# Side-chain changes in a nanobody directed at GlpE

## The target surface

The binder covered a surface formed by two helical segments and the neighbouring loops of GlpE, a thiosulfate sulfurtransferase from Gammaproteobacteria. It was a nanobody (VHH) of 117 residues. None of these binders was made or assayed, and all structures and binding effects were computed.

Target sequence: MSNWTHITADELLPNITEWNIVDIRDGNAFSQGHIPGAFHLTNDNVYDYIHKHDFTTPLVVVCYVGNSSRGAAEVLSNSGFENVYSLDGGMSFWRSAHPNIIEFQDD

Starting binder: QVQLVESGGGLVQAGGSLRLSCAASGIFSGYNSAAWYRQDPGKQRALVARIGSGGRTGYDDSVKGRFTISRDNAKNTVHLQMNSLKPEDTAVYYCNAVNLFEGLNYWGQGTQVTVSS

In silico complex, binder last:
């Protein structure tokens, strides 16, 4: 049973500094641009993320185009997160809708 | 059709050791991550130990130094070595496995660990 829901890029935008955002794309895709403040979530660090984060804060899952983030959202919802969203259109649509609101991992 | 099966629980005196095992009855592809949770009566499950797909481990502070999680990818098994057991370790212990990319989240049926004083 799914306890996650959809969110659009425009709905997410005003909340990006207060909500938690996880990006499940590969490391190269993450480095080449992600939503500001997004955490790169992997099968290697997922339990650390669950252990360290408040389940009551809304959590948005981002993938490439919005498909695999649905399954990941279900996993996270079933792990205890109370308000989980999958970003419609993924990072592909975010770049189109908000091209100037992108963070890079190069320092 | 994947079924996680826990074993190794039981009754043990304080100061003793137990080794819990978790095996898939179906097929685990690689890159899954795994964890052990425990549940005290009347409480929610709490994460005790975890091991990521790349081997990253982590522990709740209450068990750090006493419990060790390990995995054998070839046998599709995960273990929890519990040493220096205390009565407060008494709980039902659950194995959990996830794969974010496949959307998989599996739980075992639980195994009782009882530590007598």
């Amino acid at each position: 049973m799914s306890n996650w829901t959809h969110i659009t890029a425009d709905e997410l935008l005003p909340n990006i500094t207060e909500w938690n955002i996880v990006d499940i794309r590969d490391g190269n895709a993450f480095s080449q641009g992600h939503i500001p403040g997004a955490f790169h979530l992997t099968n290697d660090n997922v339990y650390d993320y669950i252990h360290k984060h408040d389940f009551t804060t809304p959590l948005v899952v981002v993938c490439y185009v919005g498909n695999s983030s649905r399954g990941a959202a279900e996993v996270l919802s079933n792990s205890g997160f109370e308000n989980v969203y999958s970003l419609d259109g993924g990072m592909s649509f975010w770049r189109s809708a908000h091209p100037n609101i992108i963070e890079f991992q190069d320092d | 059709q994947v079924q996680l099966v826990e074993s190794g629980g039981g009754l043990v005196q304080a100061g003793g050791s137990l080794r819990l095992s978790c095996a898939a009855s179906g097929i685990f592809s690689g890159y899954n991550s795994a964890a052990w949770y425990r549940q005290d009566p009347g409480k929610q499950r709490a994460l005790v130990a975890r091991i990521g797909s790349g081997g990253r481990t982590g522990y709740d502070d209450s068990v750090k130094g006493r419990f060790t999680i390990s995995r054998d990818n070839a046998k599709n098994t995960v273990h929890l070595q519990m040493n220096s057991l205390k009565p407060e370790d008494t709980a039902v212990y659950y194995c959990n496995a996830v794969n974010l990319f496949e959307g998989l989240n599996y739980w075992g049926q639980g195994t009782q660990v009882t530590v007598s004083s």

Residues are numbered sequentially along each chain, without an antibody numbering scheme. All mutations were in the binder. Each variant was built on, and compared with, the best design up to that point, called the working design.

## CDR3 and the surface around target Val75

G52S+S53Y+L100W was predicted to weaken binding greatly. In CDR2, Gly52 had lain near target Asn43 and Asp44, and Ser53 had hydrogen-bonded to both. In CDR3, Leu100 had nestled among target Leu41, Thr42, Val46, Ala72, Val75 and Leu76. The variant could not be placed reliably on the target. Crowding was plausible, since all three side chains grew, but no single mutation could be blamed.

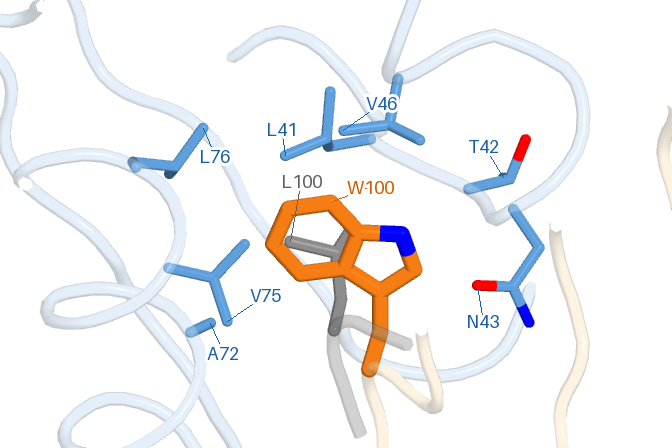
L100W beside target Leu41, Val46, Ala72 and Val75, with the old side chain in gray, the new one in orange and target residues in blue. Only one of the repeated predictions is pictured each time, with dashes for its possible hydrogen bonds; the text counts only contacts that most of the models share.

According to the prediction, L100F alone made the binder far worse at holding the target. The ring reached target Ile24 and kept the backbone hydrogen bond to Asn43, but lost Thr42 and Leu76. Binder Asn96 also lost its backbone bond to target Tyr47. A flat, rigid ring probably fitted this hydrophobic pocket less well than leucine.

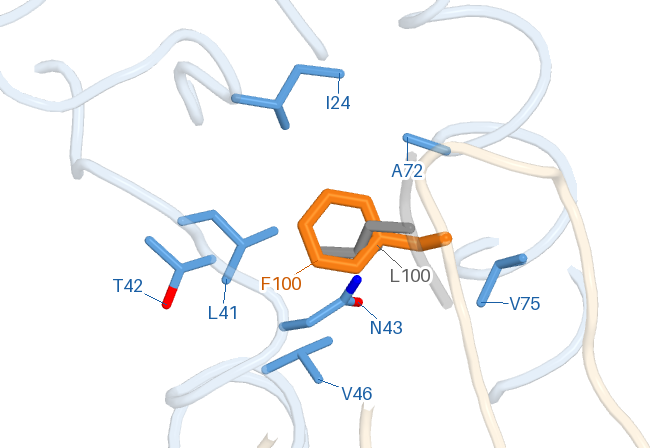
L100F among target Ile24, Leu41, Val46, Ala72 and Val75.

The N105F mutant looked like an improvement in the model. Asn105, in CDR3, had only grazed target Val75, Asn78 and Ser79, whereas phenylalanine packed against all three. The larger, nonpolar side chain presumably buried helical surface that asparagine had left exposed. N105F entered the working design.

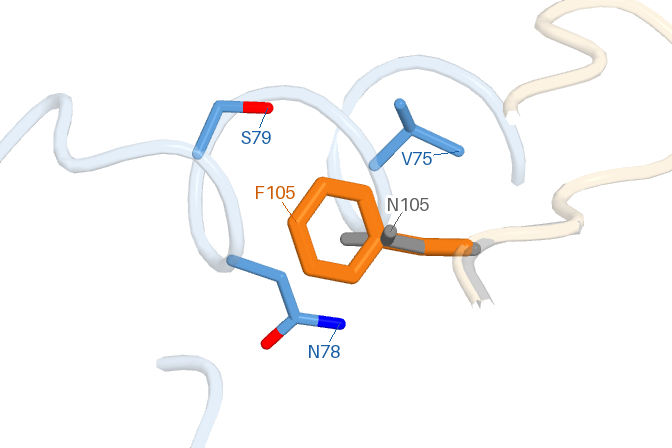
N105F beside target Val75, Asn78 and Ser79.

For F101L, the computed verdict was a probable wash. Phe101, in CDR3, had rested on target Ile24 and Asn43, and leucine retained only Ile24. A smaller hydrophobic side chain apparently sufficed, but it offered no advantage and Phe101 stayed.

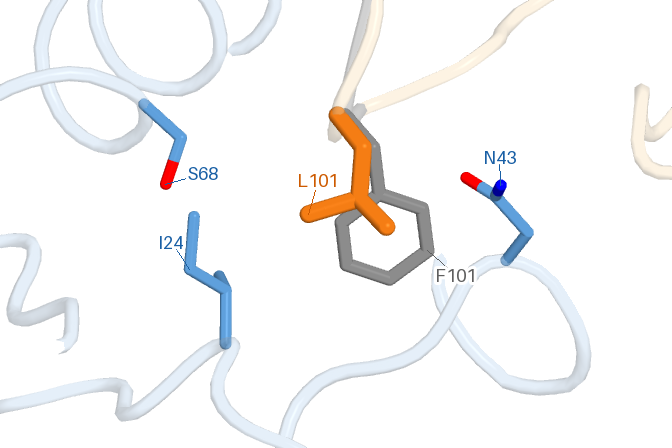
F101L near target Ile24, Asn43 and Ser68.

## Around target Asn43 and Tyr47

S53Y+G55K+L100G sharply weakened predicted binding, and the nanobody adopted a different pose. Binder Tyr53 left target Asn43 and Asp44 for Tyr47, Ile50 and Ser79. Lys55 made no lasting contact, where glycine had bonded to target Asp44. Gly100 formed a backbone bond with target Ala72 but had no side chain to fill the pocket. Either the emptied pocket or the altered CDR2 could have displaced the binder.

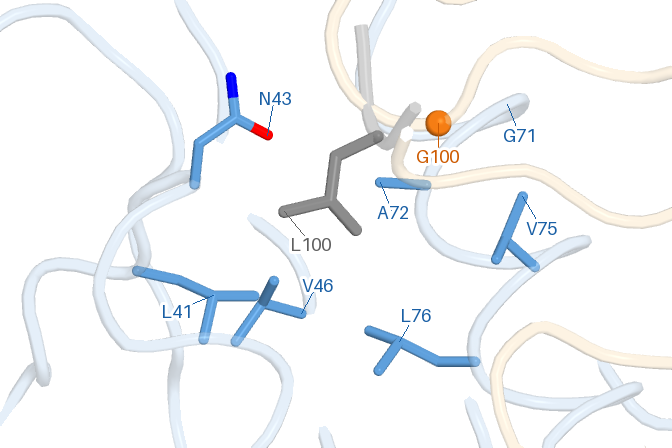
L100G with target Leu41, Asn43, Val46, Ala72 and Val75.

A35S+R56L+V98S was expected to weaken binding severely. Ser35, in CDR1, still touched target Tyr47, as alanine had. Leu56, in CDR2, gave up the arginine's backbone bond and packing at target Asp44 and its salt bridge to Asp48. Ser98, in CDR3, traded packing on target Tyr47 and Val75 for a hydrogen bond to Tyr47. Removing charge beside an acidic patch and adding hydroxyls beside a nonpolar one may both have been costly.

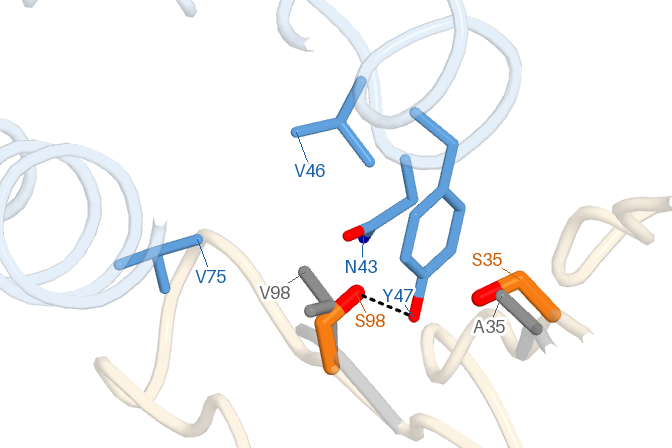
V98S and A35S near target Asn43, Val46, Tyr47 and Val75.

By the prediction, A34I left the binder no better or worse at holding the target. This CDR1 position made only marginal contact with target Tyr47 as either residue, so the added bulk seemed to contribute nothing to the interface. Ala34 was retained.

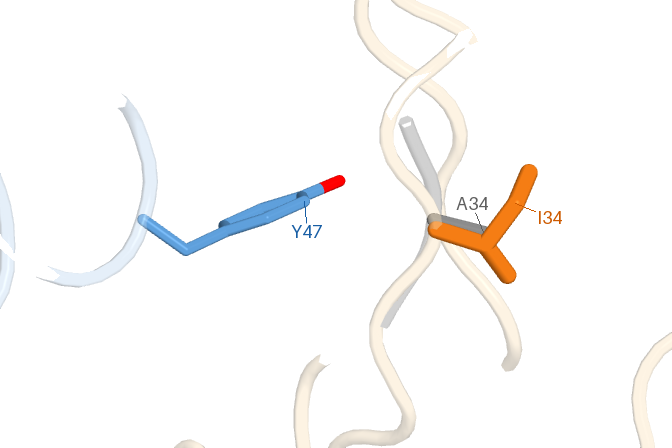
A34I near target Tyr47.

L100F, now on the Phe105 background, looked like a large step backward in the model. The ring again gained target Ile24 and lost Thr42, and its backbone bonded to Ala72 instead of Asn43. Binder Ser53 lost its packing and backbone bond with target Asn43, while Ser33 moved from Tyr47 to Asn43. These shifts suggested that accommodating the ring disturbed the other loops.

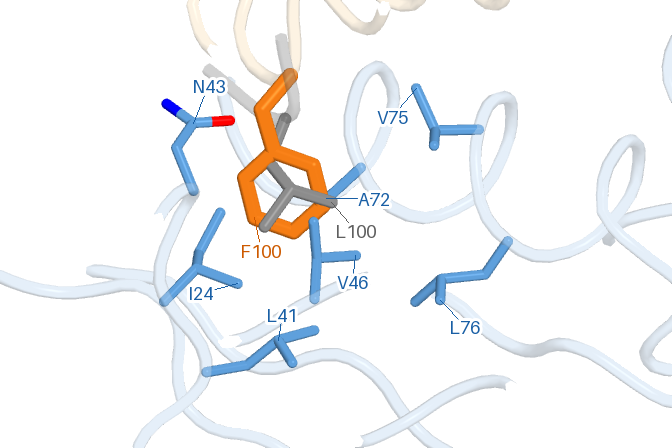
L100F with target Ile24, Leu41, Asn43, Val46, Ala72 and Val75.

## The Asp44 edge and the CDR3 pocket

The computed effect of G54L was probably neutral. This CDR2 position kept its backbone bond to target Asp44 and added side-chain packing there, while binder Arg56 lost its own backbone bond to Asp44. Gain and loss may have cancelled, and Gly54 stayed.

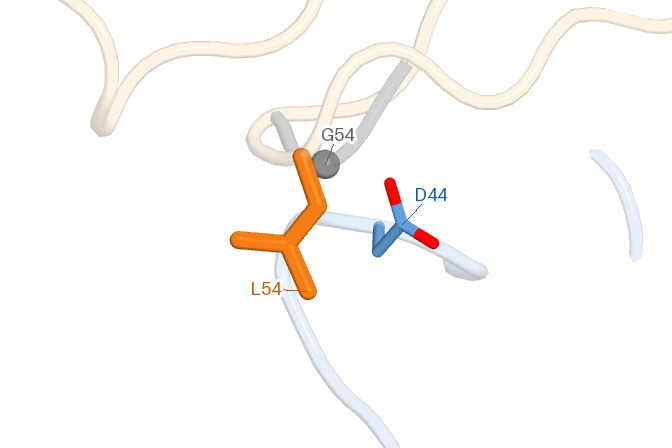
G54L beside target Asp44.

A97Y+L100M+L104W, all in CDR3, left predicted binding essentially unchanged. Positions 97 and 104 remained at the fringes of target Tyr47 and Val75, respectively, despite their new rings. Met100 preserved most of the leucine's packing and added a backbone bond with target Ala72, although binder Ser53 lost contacts with Asn43 and Asp44. Flexible methionine appeared able to conform to the pocket. The variant was not adopted.

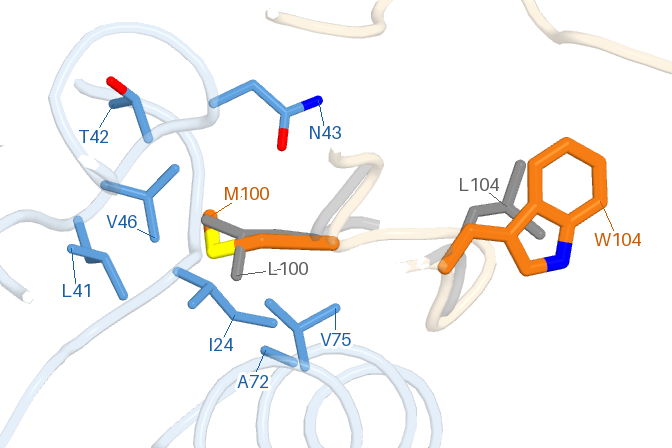
L100M and L104W with target Ile24, Leu41, Val46, Ala72 and Val75.

S53G+G54R+F105N was predicted to weaken binding. Gly53 and Arg54 hardly reached target Asp44, and the hydrogen bonds from binder residues 53 to 56 to that aspartate were lost. Restoring Asn105 removed the packing on target Val75, Asn78 and Ser79. The earlier benefit of N105F implicated this reversal, though the loosened CDR2 could also have contributed.

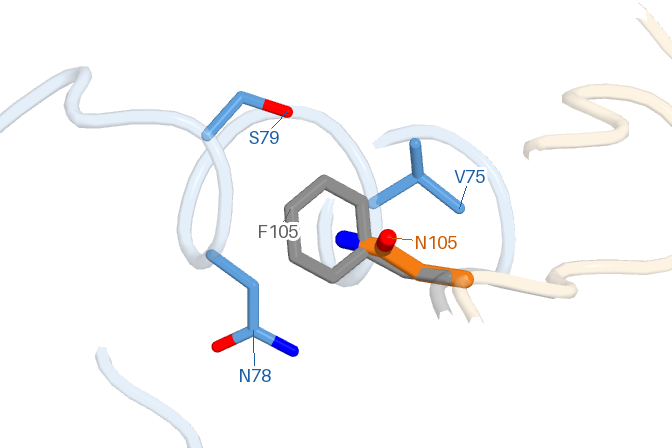
F105N beside target Val75, Asn78 and Ser79.

In the prediction, L100Y made the binder far worse at holding the target. No dependable binding pose emerged to replace the one in which leucine filled the pocket. Tyrosine presumably shared the poor fit of phenylalanine and added a hydroxyl that would be costly to bury.

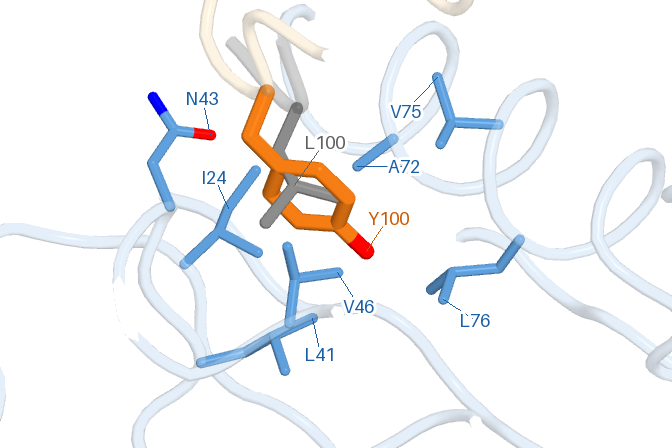
L100Y with target Ile24, Leu41, Val46, Ala72 and Val75.

## CDR2, CDR3 and the target helices

The R50A mutant looked like a step forward in the model. Arg50, in CDR2, had packed on target Tyr47 and Asp48 and formed a salt bridge with the latter. Alanine kept only the Tyr47 contact, and binder framework residue Leu47 now packed on that tyrosine too. Removing a long, charged side chain may have allowed a closer fit that outweighed the salt bridge. R50A was carried forward.

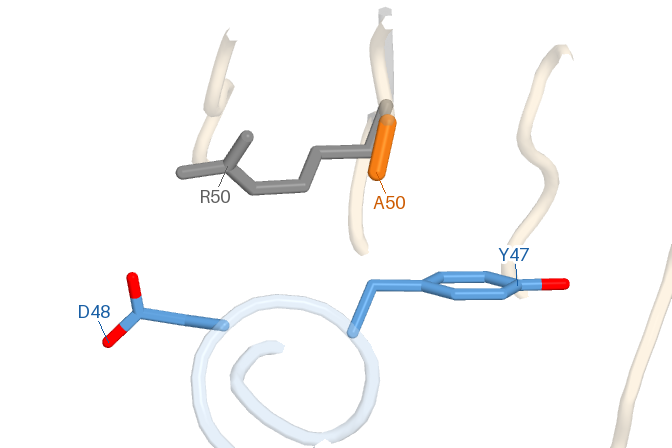
R50A beside target Tyr47 and Asp48.

For G55V, the prediction was a probable draw. Valine retained the glycine's backbone bond to target Asp44 and added no contact, consistent with a position that engaged through its main chain. Gly55 was kept.

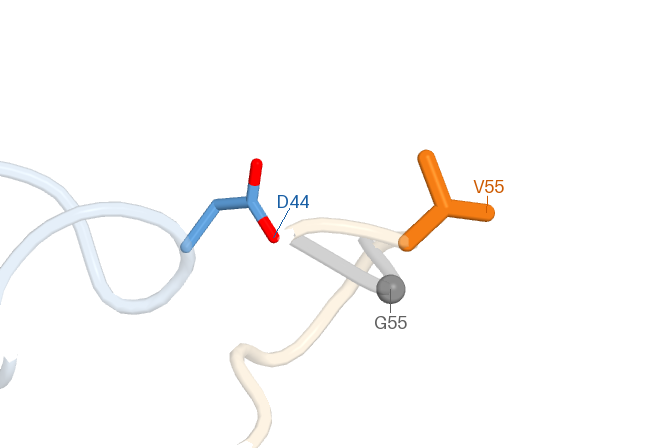
G55V beside target Asp44.

V98L+L100I+G103R strengthened predicted binding. Leu98 kept the valine's contacts with target Tyr47 and Val75 and extended to Val46. Ile100 gave up packing on target Val46 and Asn43 but stayed in the pocket, with backbone bonds to Asn43 and Ala72. Where Gly103 had merely skirted the helix, arginine packed on target Gly71 and formed a salt bridge with Glu74. Binder Phe105 lost its contact with Val75. Redistributed hydrophobic packing and the new charge pair were both plausible causes, and all three CDR3 mutations entered the working design together.

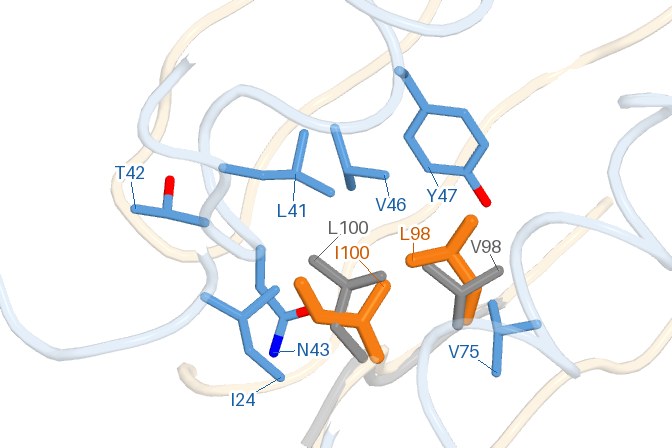
L100I and V98L with target Leu41, Thr42, Val46, Tyr47 and Val75.

## CDR1 and CDR2 beside target Asn43

Y31N was expected to leave binding unchanged. This CDR1 residue bonded to target Asn43 through its backbone both before and after, so the ring appeared dispensable. The working design kept Tyr31.

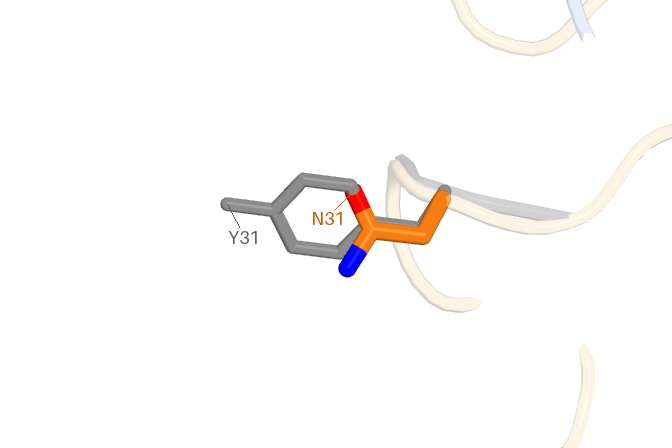
Y31N, with no target residue close enough to be drawn.

According to the model, S33D+Y59F+R103L made the binder much worse at holding the target. In CDR1, Asp33 packed on target Asn43 and Tyr47 but lacked the serine's hydrogen bond to the Asn43 backbone. Binder Tyr31 and Ser53 also lost their bonds to Asn43. Position 59, in CDR2, remained peripheral to target His51. Leu103 packed on target Gly71 and Glu74 but could not form the salt bridge. That loss, and a carboxylate placed near a backbone carbonyl and the target's aspartates, were both likely liabilities, though neither was tested alone.

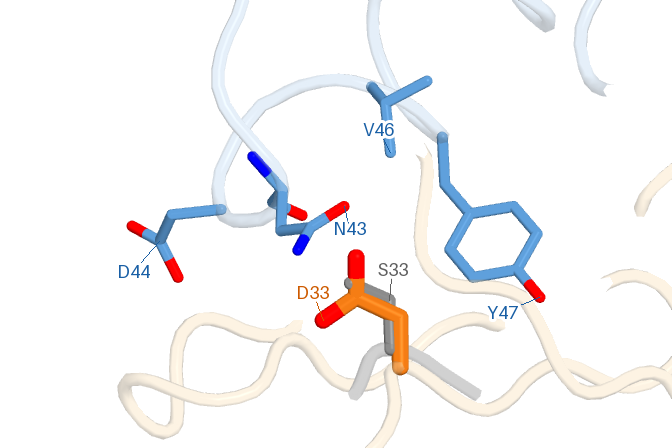
S33D near target Asn43, Asp44, Val46 and Tyr47.

The S53N mutant looked like a wash in the prediction. Like serine, asparagine packed on target Asn43 and hydrogen-bonded to the Asp44 backbone. The main-chain bonds of position 53 were lost, as was the bond from binder Tyr31 to Asn43, while binder Asn96 gained packing on target Tyr47. This network apparently tolerated some rearrangement. Ser53 was retained.

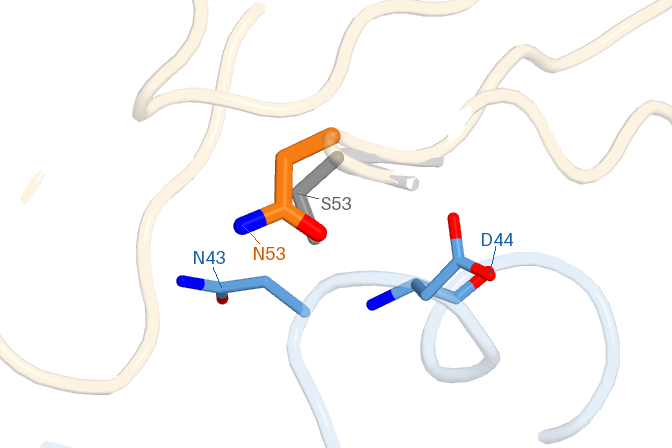
S53N beside target Asn43 and Asp44.

## The whole interface

The best design carried R50A+V98L+L100I+G103R+N105F. It was predicted to bind far better than the starting nanobody, and its interface was modelled with confidence.

Final binder: QVQLVESGGGLVQAGGSLRLSCAASGIFSGYNSAAWYRQDPGKQRALVAAIGSGGRTGYDDSVKGRFTISRDNAKNTVHLQMNSLKPEDTAVYYCNALNIFERLFYWGQGTQVTVSS

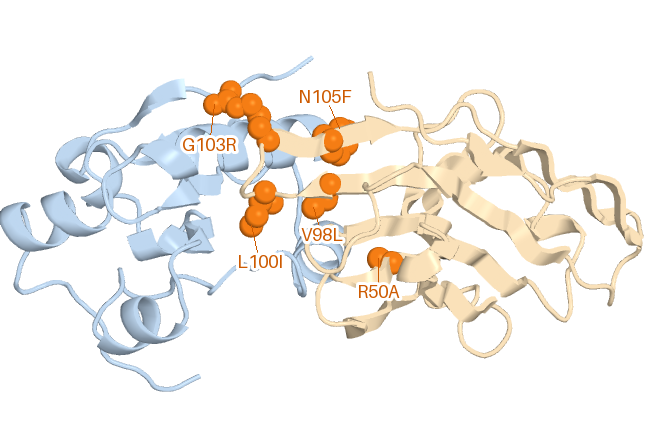
The final complex, with the target in pale blue, the binder in pale orange and the side chains that differ from the start as orange spheres.

The predictions favored an aliphatic side chain at binder position 100, in the pocket lined by target Leu41, Thr42, Ala72 and Val75. Leucine served, as did isoleucine and methionine within combined variants. Phenylalanine and tyrosine were strongly disfavored, and tryptophan and glycine appeared only in combinations that fared very poorly. An aromatic ring was instead favored at position 105, against target Asn78 and Ser79. The best design also placed leucine at 98, over target Val46, Tyr47 and Val75, and arginine at 103, opposite Glu74, although their separate contributions were unresolved.

Around target Tyr47, the predictions preferred alanine to arginine at binder position 50, even at the cost of a salt bridge. Target Asn43 and Asp44 were held by small polar side chains at binder positions 33 and 53, by the CDR2 backbone and by Arg56. Variants that combined other mutations with Asp33, Tyr53, Leu56 or Ser98 were all predicted to bind much worse, which argued for caution with those residues. Extra bulk at binder positions 34, 54, 55, 97 and 104 brought no predicted benefit.